The surface that this nanobody covered on YtmI, a putative N-acetyltransferase from Bacillales, was a patch of loops bordered by strands and helices, offering a mixture of aromatic, aliphatic and charged side chains. All structures and binding changes described here were computed predictions, and none was measured in the laboratory.

The target sequence was: MGKLAFYQATEDNVSEIKELTLKAYASIRDLGIHFAAATADDALVKKNINENICFYMKDEDATVATASIRMPWSPHHGPYEIPHIWWVAVDPQYKRKGYASKILDFVEQDYLAHQLHCPSVSLGTAKEHPWLADMYIKRGYQPVGEADLGKGHQTVYLEKLLLGTEYKKR

The starting nanobody sequence was: EVQLVESGGGLVQPGGSLRLSCVGSGRTISIYATGWYRQAPGQEPEFLARIFRNGIIVYADSVKGRFTISRDLAKSTVYLQMDYLKPEDTAVYYCNAYRGRGFSSAWGQGTQVTVSS

Predicted starting complex, target first:
């Protein structure tokens, strides 16, 4: 496995992130719930980059994964008063290489826990895809709620504690 | 309901000082860990400091020695004293309250700090 590198997207990366997103959705390899990803255009990707924190991961010269974070003060923040991961996509041609776990490890540990000292993070998954919730539970998330987001889209929300024992006490 | 309101931002010259306040509703400041973050346009959010329920304090390396977090439980307030301010400290400053188990969290609306001559 080559050396993985992580970057924060800027407006220069709009086309690159769009192509990755559309490729991932077409293969049903989206690790999060996001039906808008099937119709992502330059404007939607640019809006995400400008309003949120959008990371992408390279393996050598290839952009192989992306994940974004909606902060609690963002215009379209997540359902809780904590950072919310969304827009997780992995290039389907790199199946079985663990890239989803690697970009999530970076976002959860290297960025949110270590750099930002965020105590916890949330995300949402499609209720009709229970294996996604199971995968996140294995990563240390726990279910904390559900919502109907319209258009028949049911979402399970999950949360993971990132900082250690000082938050587990009463 | 946890509510936080920041205040104390404003325009200050380089080398100056400001003291930010974060007023919490009810018993928020005594029950939650309270932290400060900032974000400038086009920049990543940055953690600055946190005071935990038991009084332990953590600072980001970038502000150690210049910023001091403190609290006054009687006034339900957490402070961020910012000294030797530089233009790169210009940002919106947010306070945050976190309680363990992650099911309770709150953020203030933010207060603008501008360091400019």
């Amino acid at each position: 496995m080559g050396k993985l590198a992580f970057y924060q997207a800027t407006e220069d990366n709009v086309s690159e992130i769009k192509e990755l997103t559309l490729k991932a959705y077409a293969s049903i390899r989206d690790l999060g719930i996001h039906f808008a990803a099937a119709t992502a255009d330059d404007a939607l990707v640019k809006k995400n980059i400008n309003e949120n924190i959008c990371f992408y991961m390279k393996d050598e010269d290839a952009t192989v994964a992306t994940a974004s974070i909606r902060m609690p003060w963002s215009p379209h923040h997540g359902p809780y008063e904590i950072p919310h991961i969304w827009w997780v996509a992995v290039d389907p041609q790199y199946k079985r290489k663990g890239y989803a776990s690697k970009i999530l490890d970076f976002v959860e540990q290297d960025y949110l826990a270590h750099q930002l000292h965020c105590p916890s993070v949330s995300l949402g998954t499609a209720k009709e895809h229970p294996w996604l919730a199971d995968m996140y539970i294995k990563r240390g998330y726990q279910p904390v709620g559900e919502a109907d987001l319209g258009k028949g889209h049911q979402t399970v929300y999950l949360e993971k504690l990132l900082l250690g024992t000082e938050y587990k006490k009463r | 309901e946890v509510q936080l309101v920041e205040s104390g931002g404003g325009l200050v010259q380089p080398g100056g000082s400001l003291r930010l306040s974060c007023v919490g509703s009810g018993r928020t400041i005594s029950i939650y860990a309270t932290g400060w973050y900032r974000q400038a346009p086009g920049q990543e959010p940055e953690f600055l400091a946190r005071i935990f329920r038991n009084g332990i304090i953590v600072y980001a390396d970038s502000v150690k020695g210049r910023f001091t977090i403190s609290r006054d439980l009687a006034k339900s307030t957490v402070y961020l004293q910012m000294d030797y301010l530089k233009p790169e400290d210009t940002a919106v400053y947010y306070c945050n309250a976190y309680r363990g188990r992650g099911f309770s969290s709150a953020w203030g609306q933010g207060t603008q700090v501008t360091v400019s001559s």

Residues are numbered sequentially along each chain, without an antibody numbering scheme. At the start, the binder's framework residues Gln39, Pro45, Tyr94 and Trp107 surrounded target Trp73, while Tyr37 and Phe47 met target Leu116 and His117. Of the binder's variable loops, CDR2 reached target His117 and Tyr167, and CDR3 reached Glu81, Pro119, Val144 and Tyr167. Each variant was compared with the parent sequence, meaning the best design up to that point.

Consider first glutamate in place of both Val58 and Arg101, with arginine in place of Ser104. Together they were predicted to help binding. In CDR2, Val58 had only grazed target His117, whereas Glu58 lay against it and hydrogen-bonded to both it and Tyr167. In CDR3, Glu101 paired with target Lys168, a charge that arginine would tend to repel, and met Leu161. Arg104 reached target Tyr80, though binder Phe103 left Val144. Better polar pairing probably contributed, but no single mutation could be credited. All three entered the parent sequence.

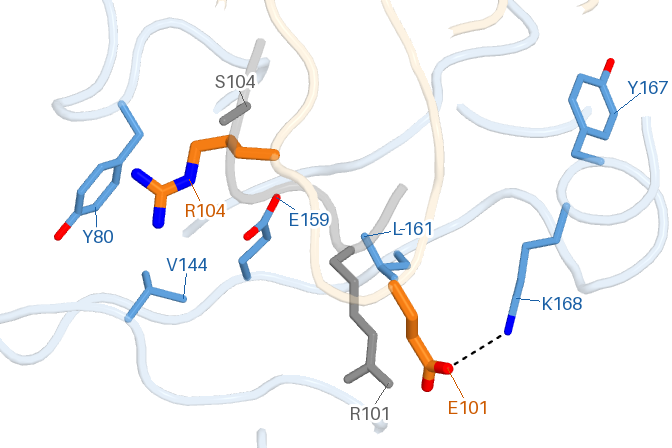
Glutamate in place of Arg101 and arginine in place of Ser104 near target Tyr80, Leu161 and Lys168, with old side chains gray, new ones orange and target residues blue. In every panel, a dashed line is a polar contact in that particular model; the text goes by what most predictions agree on, which may be fewer bonds.

With tyrosine in place of Asn54, predicted binding was far weaker than for the parent sequence. The small CDR2 amide had rested against target Arg170, and the variant could not be placed reliably on the target. The ring may have been too bulky there, and Asn54 stayed.

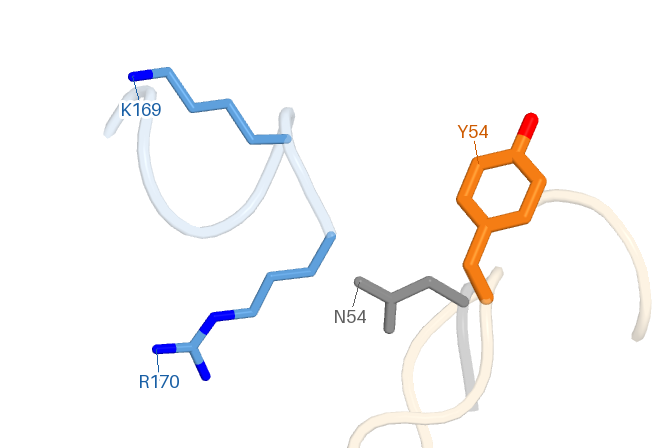
Tyrosine in place of Asn54, overlaid on the parent complex beside target Lys169 and Arg170.

The outcome of leucine in place of Phe52, with aspartate in place of Ser105, was a large predicted loss of binding. Binder Phe52 had lain against target Tyr167 and Arg170, both good partners for an aromatic face, and Ser105 had hydrogen-bonded to target Ser120. No dependable complex emerged. Either the missing ring or the added charge could have been responsible, and neither mutation was kept.

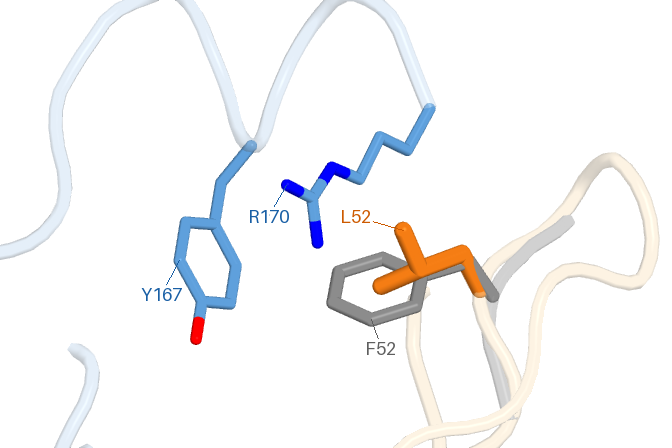
Leucine in place of Phe52, overlaid on the parent complex near target Tyr167 and Arg170.

According to the model, aspartate in place of Asn54 and proline in place of Tyr98 likely diminished binding severely. Asn54 had touched target Arg170, and the CDR3 ring of Tyr98 had covered target Pro119, Leu163 and Tyr167. Proline removes that ring and constrains the backbone, making it the likelier culprit, although the variant's uncertain placement left this unresolved. Both were discarded.

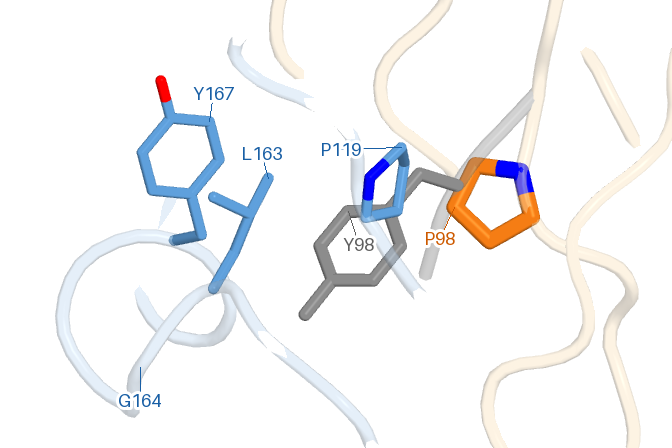
Proline in place of Tyr98, overlaid on the parent complex near target Pro119, Leu163 and Tyr167.

For leucine in place of Glu58 and serine in place of Gly100, the prediction was greatly weakened binding. Leucine could not reproduce the glutamate's hydrogen bonds to target His117 and Tyr167. Gly100 had only brushed target Leu161 and Lys168, but may have allowed CDR3 a favorable bend. No convincing binding mode was found, and the parent sequence stood.

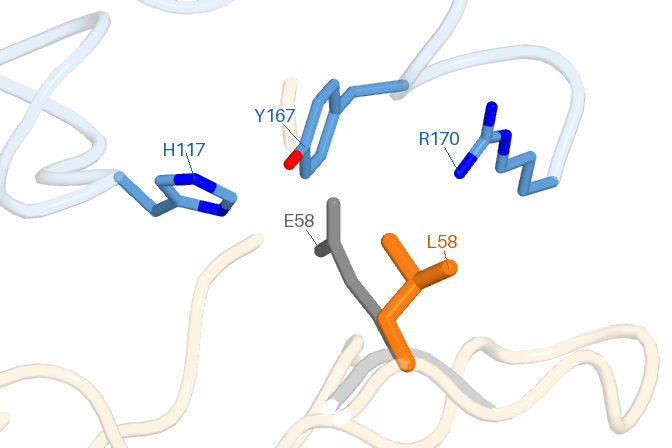
Leucine in place of Glu58, overlaid on the parent complex near target His117, Tyr167 and Arg170.

Once lysine was put in place of Arg104, the binder was expected to grip the target far more loosely. Arg104 had lain against target Tyr80, and the variant had no well-defined position on the target. Lysine keeps the charge but lacks the flat guanidinium group that stacks on rings. That single contact hardly explained so large a loss, but arginine was retained.

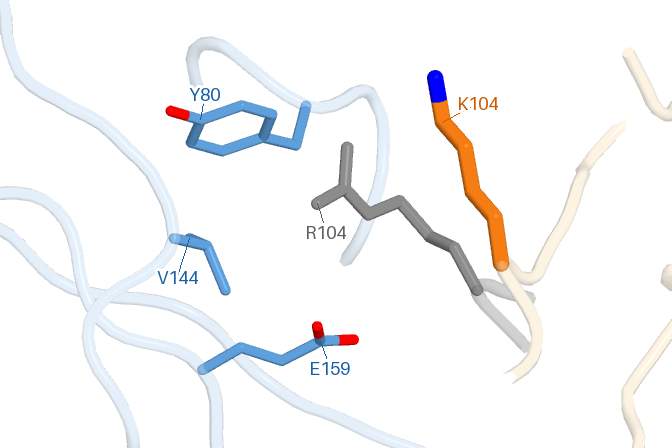
Lysine in place of Arg104, overlaid on the parent complex near target Tyr80, Val144 and Glu159.

Consider next tryptophan in place of Phe103 and arginine in place of Ala106. The pair was predicted to help binding. Neither old CDR3 residue had held a steady contact, whereas Trp103 leaned on target Glu159 and Arg106 just reached target Glu81. The larger ring and the positive charge near an acid may both have helped. However, binder Glu101 lost target Leu161 and Lys168, and Arg104 lost Tyr80, so contacts explained the gain only partly. Both mutations were carried forward.

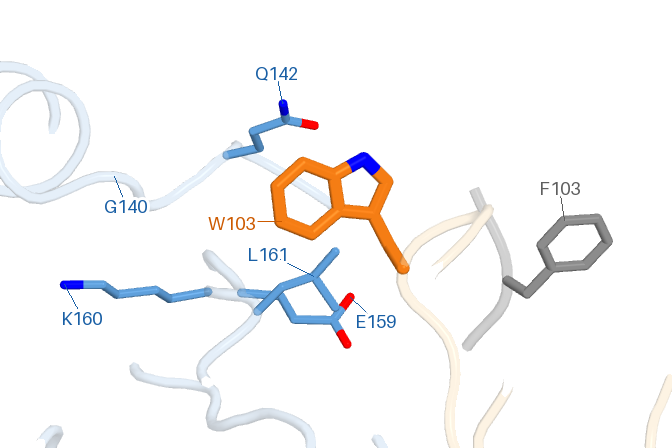
Tryptophan in place of Phe103 near target Gln142, Glu159 and Leu161, with the old binder overlaid on the new complex.

With aspartate in place of Asn54, arginine in place of Glu101 and phenylalanine in place of Trp103, predicted binding was about the same as for the parent sequence. Asp54 lost a backbone hydrogen bond to target Arg170 and scarcely met it, while binder Ile56 moved against that arginine. Arg101 reached target Leu161 where Glu101 had been free, and the ring at 103 traded target Glu159 for Tyr80. Gains and losses may have cancelled, and the parent sequence was unchanged.

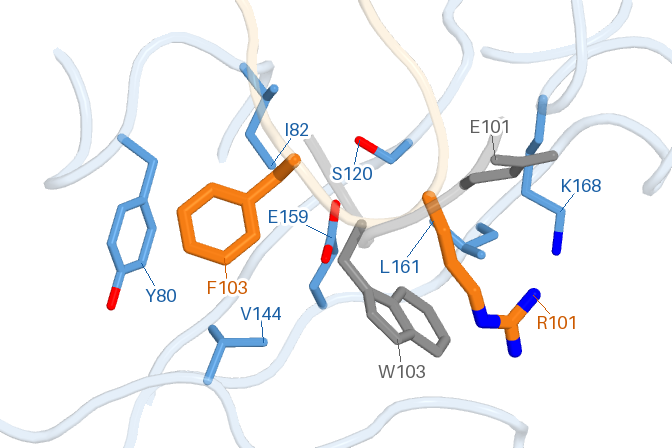
Phenylalanine in place of Trp103 and arginine in place of Glu101, near target Tyr80, Glu159 and Leu161.

The outcome of lysine in place of Trp103 was no real change in predicted binding. The ring's contact with target Glu159 disappeared and lysine found no steady partner, but binder Arg104 regained target Tyr80. In this background, position 103 apparently did not require a ring. Tryptophan nevertheless stayed, since lysine offered no advantage.

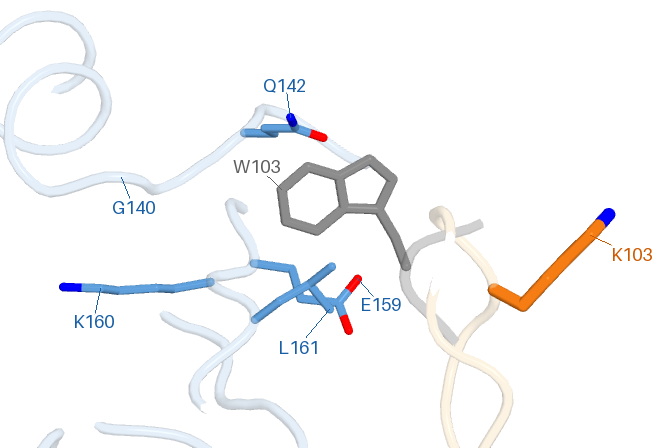
Lysine in place of Trp103, near target Gln142, Glu159 and Leu161.

By the model's account, phenylalanine in place of Tyr98 likely enhanced binding. The ring kept target Pro119 and Tyr167 and added Leu163, although binder Arg50 lost its hydrogen bond to Tyr167. Only a hydroxyl had been removed, which suggested that this largely nonpolar patch preferred a plain ring. Phe98 joined the parent sequence.

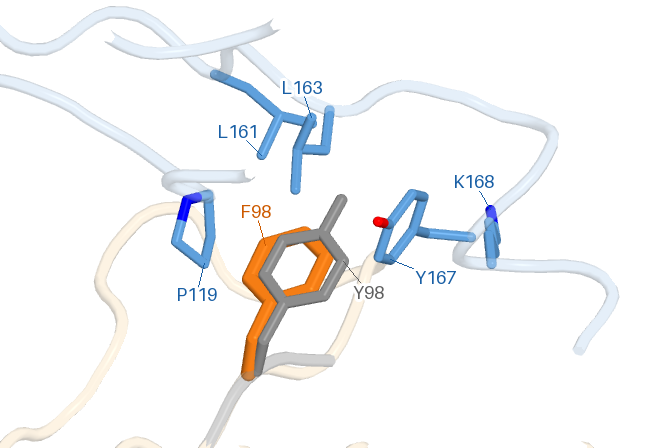
Phenylalanine in place of Tyr98, near target Pro119, Leu163 and Tyr167.

For tyrosine in place of Phe52, aspartate in place of Asn96 and phenylalanine in place of Trp103, the computed verdict was much weaker binding. In the parent sequence, Phe52 met target Tyr167 and Arg170, Asn96 skimmed Pro119, and Trp103 lay on Gln142 and Leu161. The variant's placement was unreliable. Since Phe103 had appeared in a neutral variant, the added hydroxyl or a charge near target Pro119 seemed the likelier cause. None was adopted.

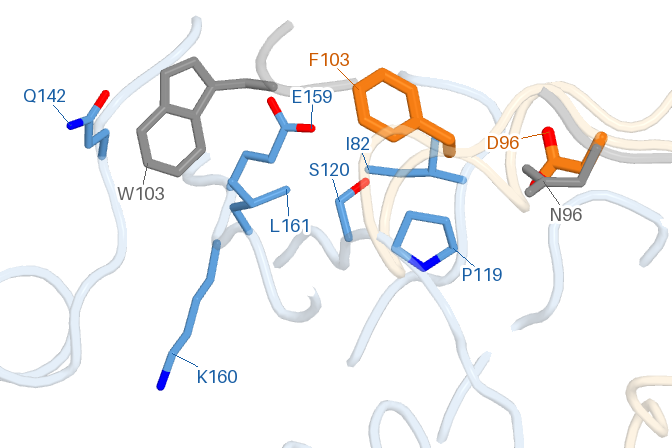
Phenylalanine in place of Trp103 and aspartate in place of Asn96, overlaid on the parent complex near target Pro119, Gln142 and Leu161.

Once threonine stood in place of Ser105, the binder was expected to hold the target much less tightly. Serine had sat against target Pro119, and the variant yielded no trustworthy complex. Threonine keeps the hydroxyl but adds a methyl branch, so the space was probably too tight or the loop conformation was disturbed. Ser105 remained.

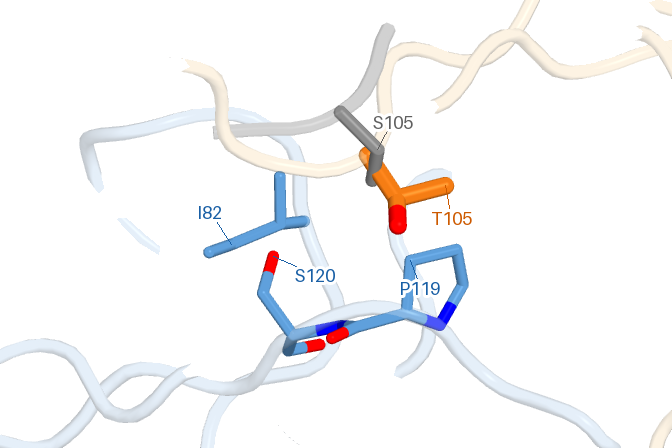
Threonine in place of Ser105, overlaid on the parent complex near target Ile82, Pro119 and Ser120.

Take glycine in place of Phe52, with arginine in place of Phe98. These were predicted to hurt binding badly. Both rings had flanked target Tyr167, with Phe52 also meeting Arg170 and Phe98 covering Pro119 and Leu163. The variant could not be positioned with confidence, plausibly because one mutation left a gap and the other brought charge onto a nonpolar patch. Both phenylalanines were kept.

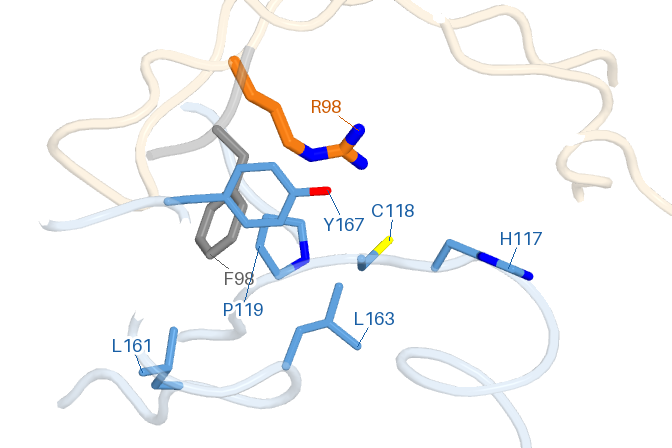
Arginine in place of Phe98, near target Pro119, Leu163 and Tyr167.

With glycine in place of Asn96 and asparagine in place of Gly102, predicted binding was stronger than for the parent sequence. Neither site gained a contact: Gly96 gave up a marginal touch on target Pro119, and position 102 still only grazed Leu161. Elsewhere, binder Trp103 gained target Pro119, Tyr37 replaced Gln39 in lying against Trp73, and Glu44 hydrogen-bonded to Tyr111, while Trp107 left Ile82 and Pro83. The benefit was probably indirect, perhaps through a reshaped CDR3. Both mutations were carried forward.

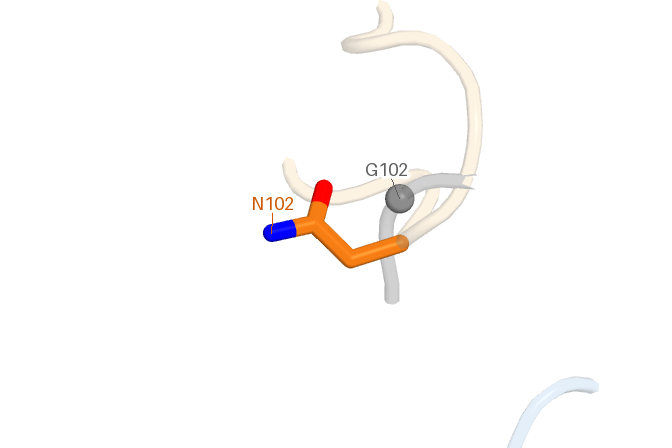
Asparagine in place of Gly102, with no target residue close enough to be drawn.

The outcome of tyrosine in place of Phe52, tryptophan in place of Asn54 and arginine in place of Ser105 was a steep fall in predicted binding. The two CDR2 residues had met target Arg170, Phe52 also touching Tyr167, and Ser105 had hydrogen-bonded to the backbone of target Glu81. No credible arrangement was found for the variant. Every mutation added bulk, so crowding was plausible at any of the sites, and all were rejected.

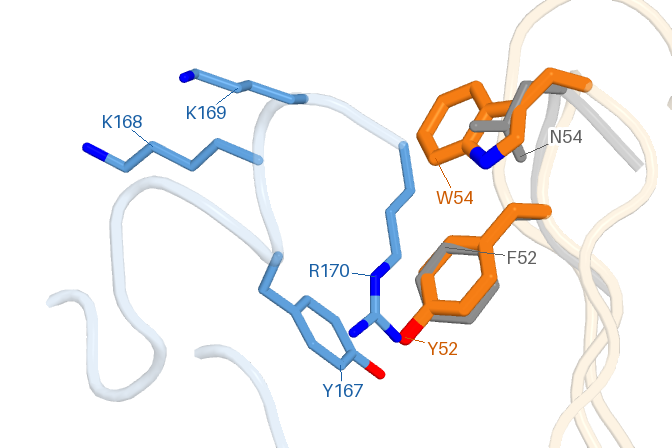
Tryptophan in place of Asn54 and tyrosine in place of Phe52, overlaid on the parent complex near target Tyr167 and Arg170.

The model indicated that lysine in place of Glu58 and phenylalanine in place of Trp103 likely diminished binding sharply. Lys58 still touched target His117 but lost the hydrogen bonds to it and Tyr167, along with a salt bridge to Arg170. Phe103 kept a backbone hydrogen bond to target Ser120 and contact with Leu161, but shifted from Pro119, Tyr167 and Lys168 toward Gln142, Glu159 and Lys160. Charge reversal beside target Arg170 seemed the likelier cause, though it was not tested alone. Neither mutation was kept.

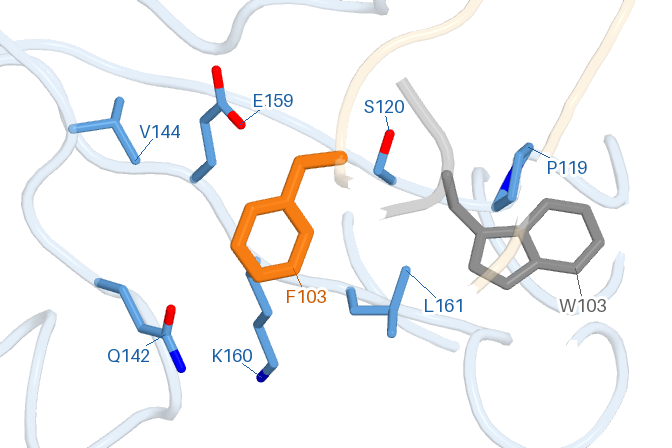
Phenylalanine in place of Trp103, near target Pro119, Ser120, Glu159 and Leu161.

The best design overall therefore carried Glu58, Gly96, Phe98, Glu101, Asn102, Trp103, Arg104 and Arg106. It was predicted to bind far better than the starting nanobody, with a confidently modelled interface.

Its sequence was: EVQLVESGGGLVQPGGSLRLSCVGSGRTISIYATGWYRQAPGQEPEFLARIFRNGIIEYADSVKGRFTISRDLAKSTVYLQMDYLKPEDTAVYYCGAFRGENWRSRWGQGTQVTVSS

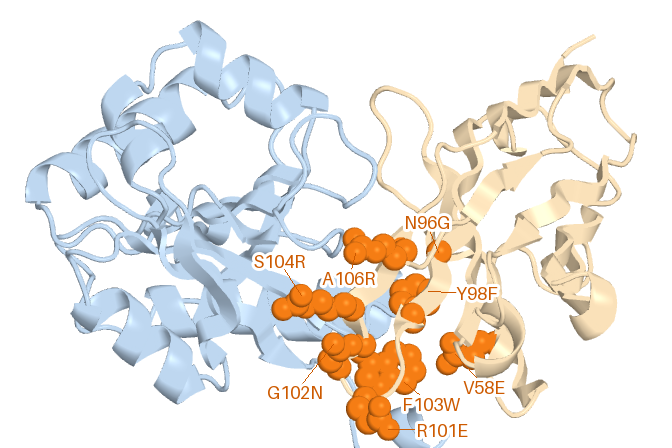
The whole final complex, with the target pale blue, the binder pale orange and the side chains that differ from the start as orange spheres.

The predictions favored a binder whose framework enclosed target Trp73 with Tyr37, Gln39, Pro45, Tyr94 and Trp107, and met Leu116 and His117 through Tyr37 and Phe47, although these binder positions were never varied. In CDR2, they favored Arg50 and an acid at 58 hydrogen-bonding to target His117 and Tyr167, with phenylalanine at 52 and a compact residue at 54 against Arg170. In CDR3, they favored a nonpolar ring at 98 over target Pro119, a small serine at 105, and arginines at 104 and 106, which finally paired with target Glu159 and Glu81. Tryptophan at 103 made broad contact in the end, though that position had earlier tolerated substitution.

The clearest things to avoid, each predicted to be costly on its own, were tyrosine at 54, lysine at 104 and threonine at 105. Replacing Phe52, removing the ring at 98 and replacing the acid at 58 were also disfavored, but only in combination with other mutations.